The binder covers a surface of the target where strands, loops and helices meet, mixing charged side chains with aromatic and aliphatic ones. The target is a Nudix hydrolase domain-containing protein from unclassified Candidatus Izimaplasma, possibly just one domain of it, and the binder is a nanobody. Nothing here has been tested at the bench: all structures and binding effects are computed predictions.

Target sequence: MEDIMELFYDGVTKDSINKENMRVACRGIVKKDGLYLMVHLKKTDIYTFPGGGIFEGESLDECAKREVLEETGIKVKALKLKISVTEYFIDSTWTNHYFTCEIDDENNVQDLTDEEKELELEVVWKSEEEIFDIFENNMTLHEQGPQVHKREFFGFINSL

Starting nanobody: QVQLQESGGGLVQPGGSLRLSCAASGSNISSNNAGWYRQVPGKERELVATITDDGSTNFADSARGRFTISRGNAKNTVYLQMNNLKPEDTAVYYCWSDLAPSLPLRTWGQGTQVTVSS

The two are predicted to dock like this:
């Protein structure tokens, strides 16, 4: 059974959903030694689970696996979809698929995009308590940071 | 650091036209979603037009048929062509662009004033 959560912004209702600009991203939640793998966008002080946009022809599993590898240098396996969070904005619709994953191999090189380098993406490991504090209390340096953290919180809590 | 700078605003008579430009530095705006919002003082920003990374466009009802949005890929610029302007189009116009293709995080320019006055 796939869990789905919908969040409505900008006064959007079910009758005004943007169906022309629909974006899909996939994220991997990896736990090691009681800590969770995250990425920190230092320029915005936003934390997310590693992930990114799907390519045409790519499955959700392939997307999550590729993005975790590209952002963190970690290959993952045993991906299990736990929840999908769809956010409705007036000019776009974004769906993030959250997978729990196991580490396959940690000895690879990051392959960051220019945008990720500009935002100063860094890999961090956080405890569950730190994650709850970050997602609930960190207002960040970007006006949309709390909104991103809210989405990530739903992804995280439903993966436990 | 990504910065957006709007230009092309000004005073115009009803029925006139303006072309707004949004130039980016520190990022390739041509590969990210971008668009225009406008704001009348004391009101929330409202959508005017969007252009996706694949070139698809979307417009608010108030702009449809009068405005067009396009990219100048070689210049890392997004344009808003506004025709048949009306007094209700008077606002500060802000461009925005996503900071990354995988996150709906936006950066905004400082805005350019458009005034349509008889």
């Amino acid at each position: 059974m796939e869990d789905i959560m919908e969040l409505f912004y900008d006064g959007v209702t079910k009758d005004s959903i943007n169906k022309e600009n629909m974006r899909v991203a996939c994220r991997g939640i990896v736990k090691k030694d009681g800590l969770y793998l995250m990425v920190h966008l230092k320029k915005t002080d936003i934390y997310t689970f590693p992930g990114g946009g799907i390519f045409e022809g790519e499955s959700l599993d392939e997307c999550a696996k590729r993005e975790v590898l590209e952002e963190t240098g970690i290959k993952v396996k045993a991906l299990k979809l736990k929840i999908s969070v769809t956010e409705y904005f007036i000019d776009s619709t974004w769906t993030n698929h959250y997978f729990t994953c196991e580490i396959d191999d940690e000895n690879n090189v990051q392959d960051l995009t220019d945008e990720e380098k500009e935002l100063e993406l860094e890999v961090v490991w956080k405890s569950e308590e730190e994650i709850f504090d970050i997602f609930e209390n960190n207002m960040t340096l970007h006006e949309q940071g709390p909104q991103v953290h809210k989405r990530e919180f739903f992804g995280f809590i439903n993966s436990l | 650091q990504v910065q957006l700078q709007e230009s092309g605003g000004g005073l115009v008579q009803p029925g006139g036209s303006l072309r707004l430009s949004c130039a980016a530095s520190g990022s390739n705006i041509s590969s990210n979603n971008a668009g225009w919002y406008r704001q009348v003082p004391g009101k929330e920003r409202e959508l005017v037009a969007t252009i996706t990374d694949d070139g698809s466009t979307n417009f608010a009802d108030s702009a449809r048929g009068r405005f067009t949005i396009s990219r100048g890929n070689a210049k890392n610029t997004v344009y808003l062509q506004m025709n048949n302007l009306k007094p209700e189009d008077t606002a500060v116009y802000y461009c925005w662009s996503d900071l990354a293709p995988s996150l709906p995080l936006r950066t905004w320019g400082q805005g350019t004033q458009v005034t349509v006055s008889s």

Residues are numbered sequentially along each chain, not by an antibody scheme. All replacements are in the binder, and each variant is made from and compared with the best design so far, initially the starting nanobody.

What happens with Asn58Lys in CDR2 and Pro104Val in CDR3?

Result: Predicted affinity is lower, and the variant cannot be placed reliably on the target. In the starting design, binder Pro104 rests against target Phe89 and Trp94, with a backbone hydrogen bond to Gln144, while binder Asn58 only grazes the target. Losing proline's rigidity may matter, but the uncertain structure leaves the cause open.

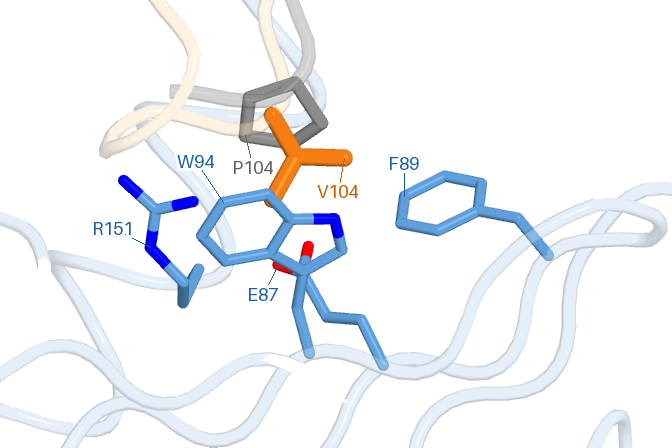
Pro104Val near target Phe89 and Trp94, with the old side chain gray, the new one orange and target residues blue. The close-ups each come from a single predicted structure, whose polar contacts are dashed; a bond that most other predictions lack is treated as absent in the text.

How does the starting design respond to Ser102Asp and Pro104Arg, both in CDR3?

Result: Predicted affinity is much higher, and this becomes the best design so far. Binder Arg104 keeps proline's contacts and adds a salt bridge to target Asp91 and a hydrogen bond to Ser92. Arginine plausibly suits this spot because its long stem can lie against aromatic rings while its charged tip reaches polar partners. Binder Asp102 still touches target Gly52 but sits near the like charges of Glu67 and Glu116, so its own contribution is unclear.

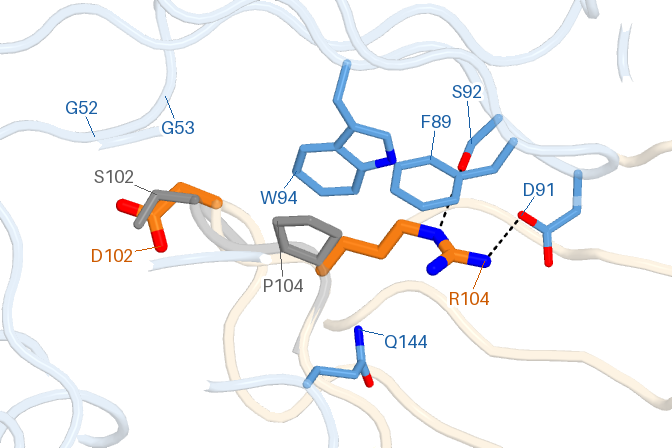
Ser102Asp and Pro104Arg with target Gly52, Phe89, Asp91, Ser92 and Trp94.

What do Ser27Gly in CDR1 and Arg104Leu do?

Result: The pair is predicted to destabilize the complex. Binder Leu104 preserves the contacts with target Phe89 and Trp94 but cannot bond to Asp91 or Ser92, which suggests that nonpolar contact alone does not replace arginine. Binder position 27 also gives up its faint contact with target Glu118.

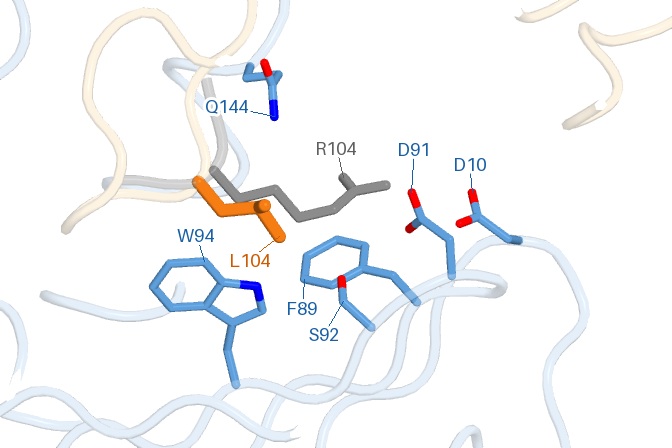
Arg104Leu beside target Phe89, Asp91, Ser92 and Trp94.

How do two aromatic residues in CDR3, Arg104Tyr and Leu105Phe, fare?

Result: Predicted affinity falls sharply, and no dependable binding arrangement emerges. Binder Leu105 normally nestles among target Ile46, His142 and Gln144. A ring may fit poorly there, though the simultaneous removal of arginine's charge could also be responsible.

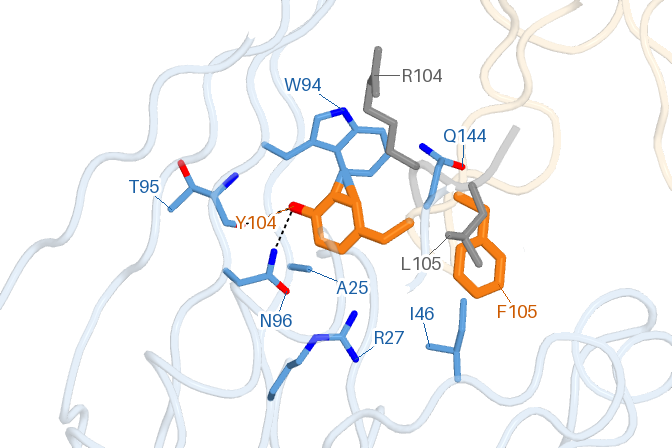
Arg104Tyr and Leu105Phe with target Ile46, Trp94 and Gln144.

What follows from Pro101Tyr and Asp102Leu in CDR3?

Result: The variant has lower predicted affinity. Binder Tyr101 makes a backbone hydrogen bond to target Glu115, in place of proline's contact there and its backbone bond to Arg23. Binder Leu102 removes the charge clash, lies against target Gly52 and Gly53, and bonds to Arg27 through its backbone. These changes look favorable, but binder framework residue Tyr37 loses its hydrogen bond to target Asp91, which may help offset them.

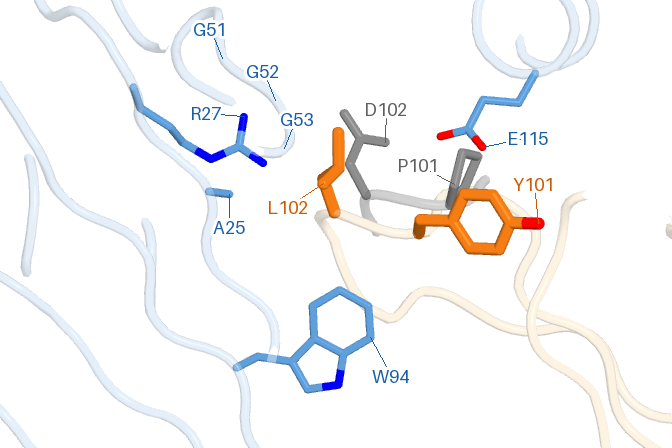
Pro101Tyr and Asp102Leu near target Arg27, Gly52, Gly53 and Glu115.

What is the effect of Asn33Ser in CDR1 together with Leu105Tyr?

Result: These replacements are predicted to destabilize the complex greatly, leaving its geometry uncertain. Binder Asn33 hydrogen-bonds to target Arg23, which the shorter serine may not reach. Tyrosine brings both bulk and a hydroxyl to the leucine's site beside target Ile46, so either replacement could contribute.

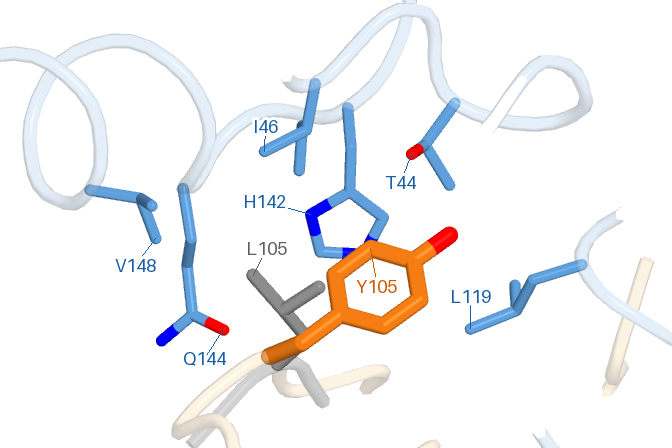
Leu105Tyr among target Ile46, His142 and Gln144.

How does the binder take Asp98Val and Arg104Val in CDR3?

Result: Affinity is predicted to be far lower. Binder Val104 still touches target Phe89 and Trp94, but the bonds to Asp91 and Ser92 disappear, as does the bond from binder Tyr37 to target Asp91. Binder position 98 goes from brushing target Trp94 to making no consistent contact. Weaker anchoring around that target aspartate is a likely part of the loss.

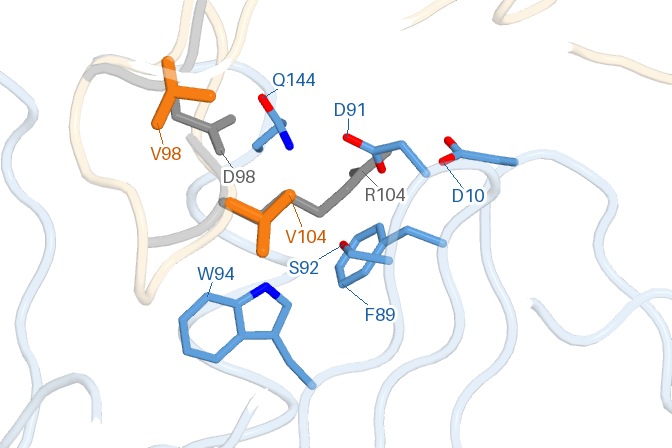
Asp98Val and Arg104Val with target Phe89, Asp91, Ser92 and Trp94.

What about Asn33Thr with Leu105Arg?

Result: There is a large drop in predicted affinity, with no trustworthy placement of the binder. Threonine may disturb the hydrogen bond from binder position 33 to target Arg23. Arginine would put a charge against target Ile46, where leucine offers a nonpolar surface, and partly burying a charge is generally costly.

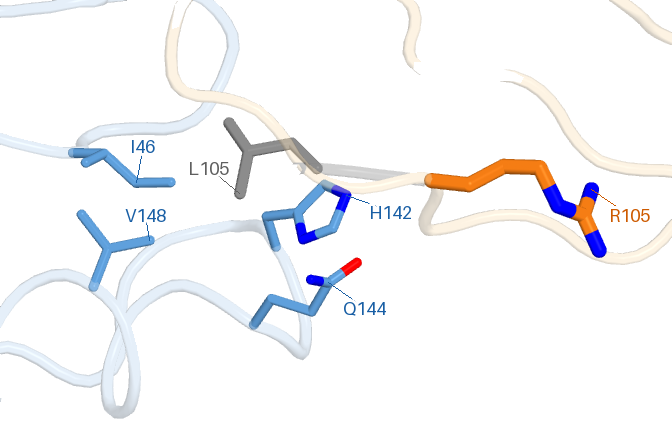
Leu105Arg, laid onto the earlier design's pose, near target Ile46, His142 and Gln144.

What comes of Asn32Arg in CDR1 and Thr52Ser in CDR2?

Result: The pair is predicted to stabilize the complex, and both replacements are carried forward. Binder Asn32 hardly reaches target Glu115, whereas Arg32 forms a salt bridge with Glu118 on the same acidic helix. Binder Ser52 gives up threonine's contact with target Asn21, and binder Asn33 and Asp53 lose their bonds to target Arg23. The new salt bridge is a plausible source of the gain, although it is not tested alone.

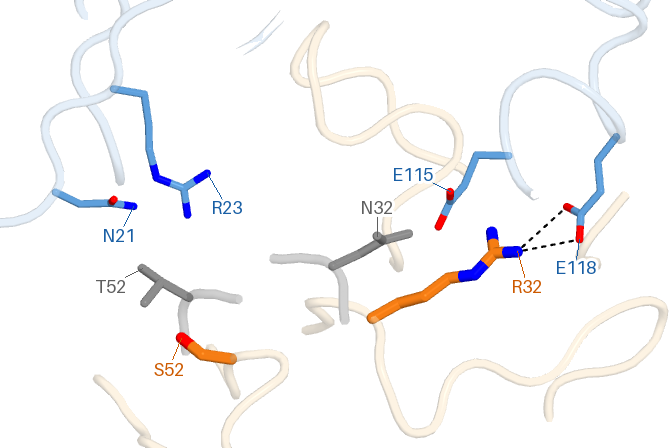
Asn32Arg and Thr52Ser with target Asn21, Arg23, Glu115 and Glu118.

On this background, what do Asn33Ser and Leu105Phe do?

Result: Predicted affinity is much lower, and the binder's position is unresolved. Binder Asn33 now has only marginal contact with target Arg23, so there is little to lose directly. Suspicion therefore falls more on phenylalanine, whose rigid ring may not fit between target Ile46, His142 and Gln144.

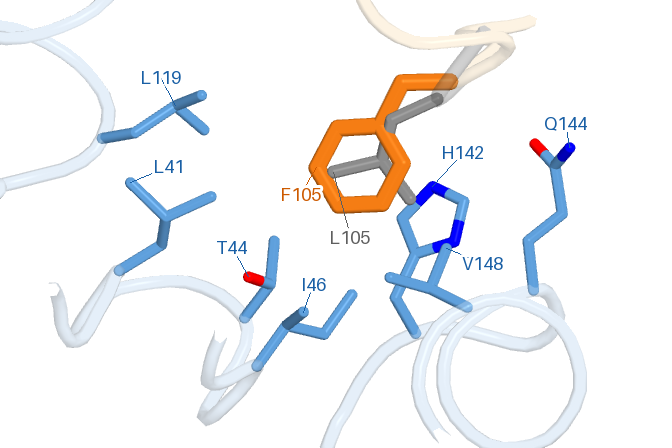
Leu105Phe beside target Ile46, His142 and Gln144.

What happens when Asp102Ser is paired with Arg104Gly?

Result: Destabilization of the complex is predicted. Binder Ser102 avoids the repulsion from target Glu67 and makes a backbone hydrogen bond to Arg27, but leaves Gly52. Binder Gly104 retains only the backbone bond to target Gln144. Losing arginine's aromatic and polar contacts probably outweighs any relief of charge.

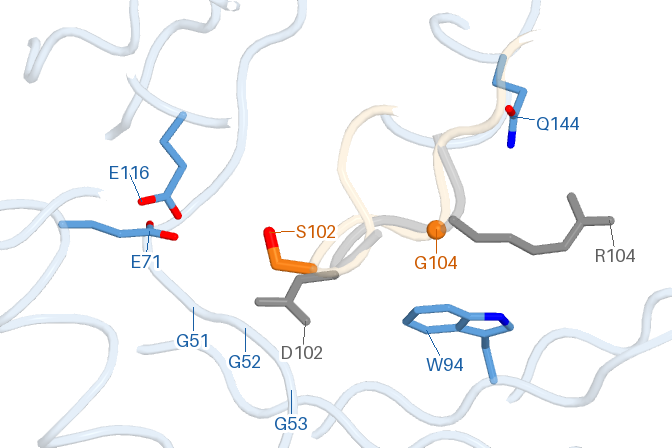
Asp102Ser and Arg104Gly near target Gly52, Trp94 and Gln144.

How do Pro101Ile and Arg104Phe compare?

Result: Predicted affinity goes down. Binder Ile101 touches target Arg23 and makes a backbone bond to Glu115. Binder Phe104 contacts target Arg23 and Trp94 but loses Phe89, Asp91 and Ser92. An aromatic ring thus appears to be an incomplete substitute for arginine, even beside the target's own rings.

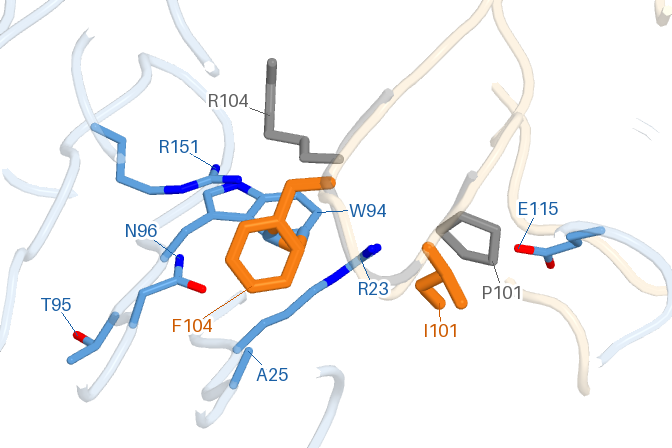
Pro101Ile and Arg104Phe with target Arg23, Trp94 and Glu115.

What is the outcome of Arg32Gly with Leu105Gln?

Result: The complex is predicted to be strongly destabilized, and its structure is in doubt. Glycine cannot make binder Arg32's salt bridge to target Glu118, while glutamine puts a polar amide where leucine meets target Ile46. Their shares of the loss cannot be separated.

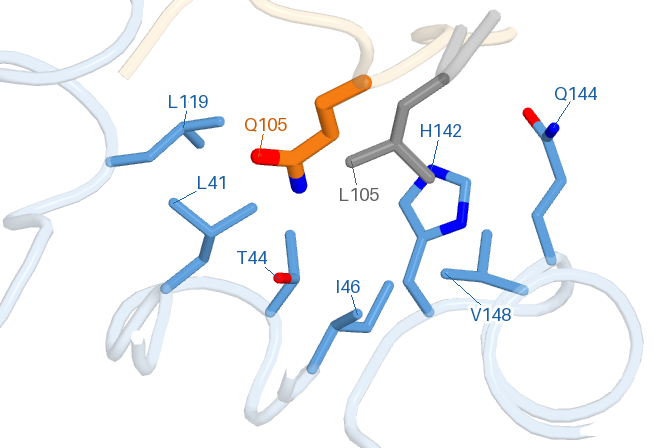
Leu105Gln, laid onto the earlier design's pose, among target Ile46, His142 and Gln144.

What do Leu99Phe and Arg106Lys in CDR3 bring?

Result: They bring lower predicted affinity. Binder Phe99 keeps leucine's contact with target Leu119 and also reaches Thr44 and His142. Binder Lys106 preserves the backbone bonds to target His142 and Gln144 but loses arginine's salt bridge to Asp91. Positive charge alone may not suffice, since lysine lacks arginine's reach and broad bonding tip.

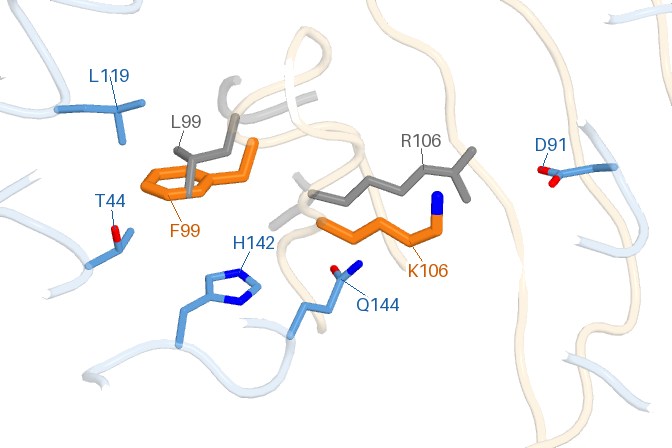
Leu99Phe and Arg106Lys with target Thr44, Asp91, Leu119 and His142.

How does the design respond to Asp102Leu and Leu103Gln in CDR3?

Result: This combination is predicted to destabilize the complex. Binder Leu102 sheds the charge clash and shifts from target Gly52 to Gly53. Binder Gln103 loses leucine's contact with target Thr48 and only skims Trp94. That lost packing may be the cost, though new contacts elsewhere, including a salt bridge from binder Arg32 to target Glu115, make the explanation incomplete.

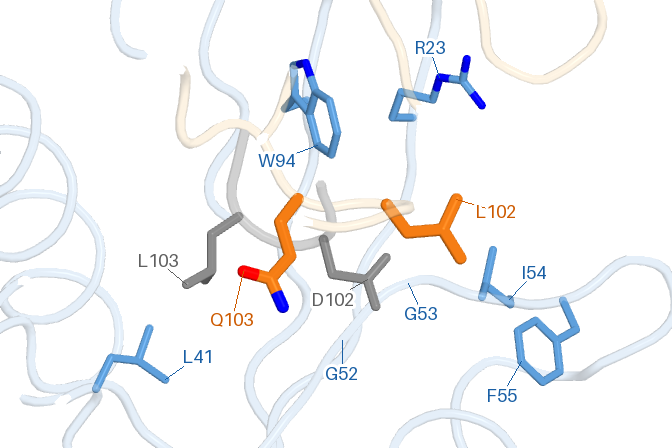
Asp102Leu and Leu103Gln near target Gly52, Gly53 and Trp94.

What happens with Arg32Tyr and Arg104Val?

Result: Predicted affinity drops steeply. Binder Tyr32 lies against target Glu115 and hydrogen-bonds to it, but the salt bridge to Glu118 is gone. Binder Val104 again keeps the aromatic contacts without bonding to target Asp91 or Ser92. Neutral contacts seem a poor exchange for charge pairing on these acidic patches.

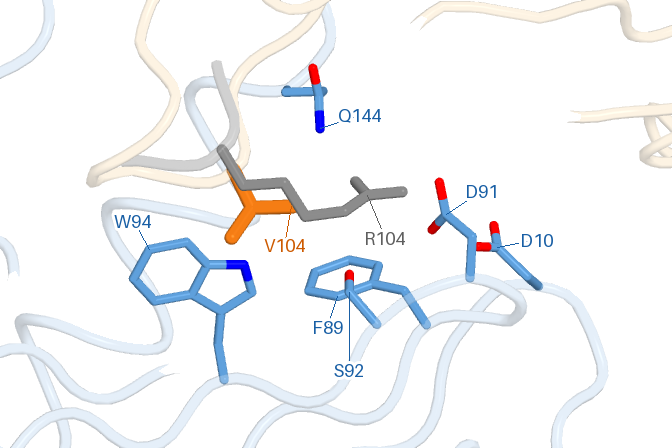
Arg104Val beside target Phe89, Asp91, Ser92 and Trp94.

What is the effect of Ala100Leu and Pro101Ala in CDR3?

Result: Predicted affinity is higher, and both replacements are kept. Binder Ala100 scarcely meets target Leu119, whereas Leu100 fits against Leu41, Glu115 and Leu119, as binder Leu99 lets go of that last residue. Binder Ala101 has the backbone NH that proline lacks and forms a backbone hydrogen bond with target Glu115. Binder Asp102 also gains a bond to the backbone of target Gly53. Tyrosine and isoleucine at binder position 101 also bond to target Glu115 in variants that lose ground, so the added leucine packing may matter more.

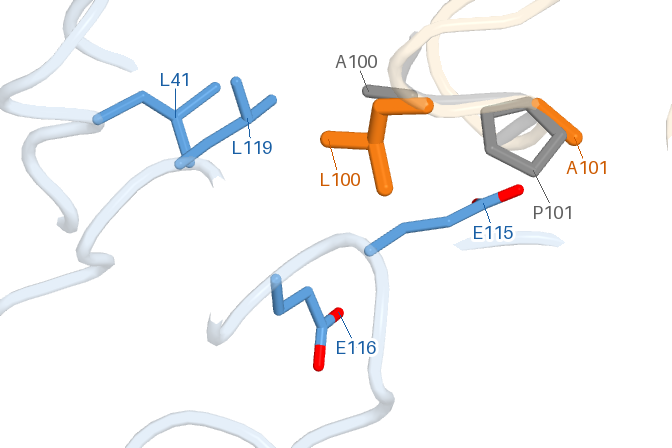
Ala100Leu and Pro101Ala with target Leu41, Glu115 and Leu119.

What follows from Arg32Ser and Arg104Ile?

Result: A large destabilization of the complex is predicted. Binder Ser32 loses the salt bridge to target Glu118 and only brushes Glu115. Binder Ile104 stays against target Phe89 and Trp94 without bonding to Asp91 or Ser92. Binder Ser27 and Ala101 also lose their hydrogen bonds to the acidic helix, suggesting a wider loosening.

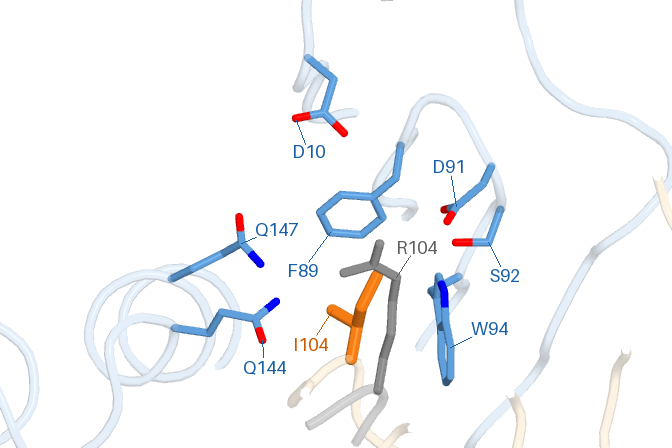
Arg104Ile near target Phe89, Asp91, Ser92 and Trp94.

The best design overall carries Asn32Arg, Thr52Ser, Ala100Leu, Pro101Ala, Ser102Asp and Pro104Arg. Its predicted affinity is far higher than that of the starting nanobody, and its modelled interface is moderately confident.

Final sequence: QVQLQESGGGLVQPGGSLRLSCAASGSNISSRNAGWYRQVPGKERELVATISDDGSTNFADSARGRFTISRGNAKNTVYLQMNNLKPEDTAVYYCWSDLLADLRLRTWGQGTQVTVSS

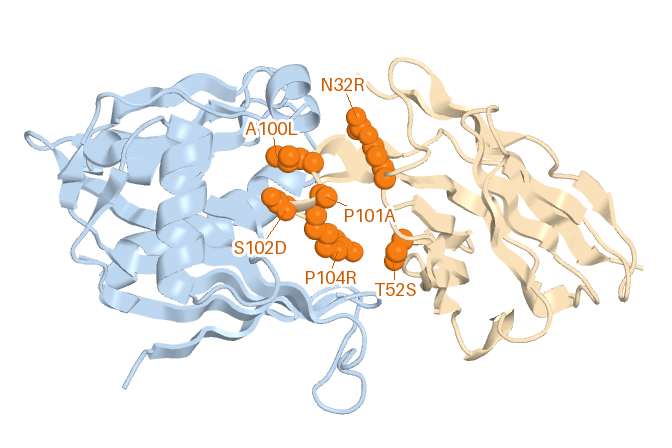
The whole final complex, with the target pale blue, the binder pale orange and side chains that differ from the start as orange spheres.

The predictions favor a binder that pairs arginines with the target's acidic residues and fills the nonpolar patches between them with leucines. CDR3 carries most of the interface. Binder Arg104 spans target Phe89 and Trp94 to reach Asp91 and Ser92, while binder Arg106 and framework Tyr37 also hold target Asp91. In CDR1, binder Arg32 pairs with target Glu118. Leucine is favored at binder position 100 against target Leu41 and Leu119, at 103 against Thr48, and at 105 against Ile46, His142 and Gln144. Alanine at binder position 101 allows a backbone bond to target Glu115, and aspartate at 102 is tolerated despite nearby target Glu67.

The predictions argue against neutral residues in place of binder Arg32 or Arg104, lysine at 106, glutamine at 103, and aromatic, polar or charged side chains at 105. Because every variant changes two residues, these preferences are inferences, best supported at binder positions 104 and 105, where the pattern recurs with different partner replacements.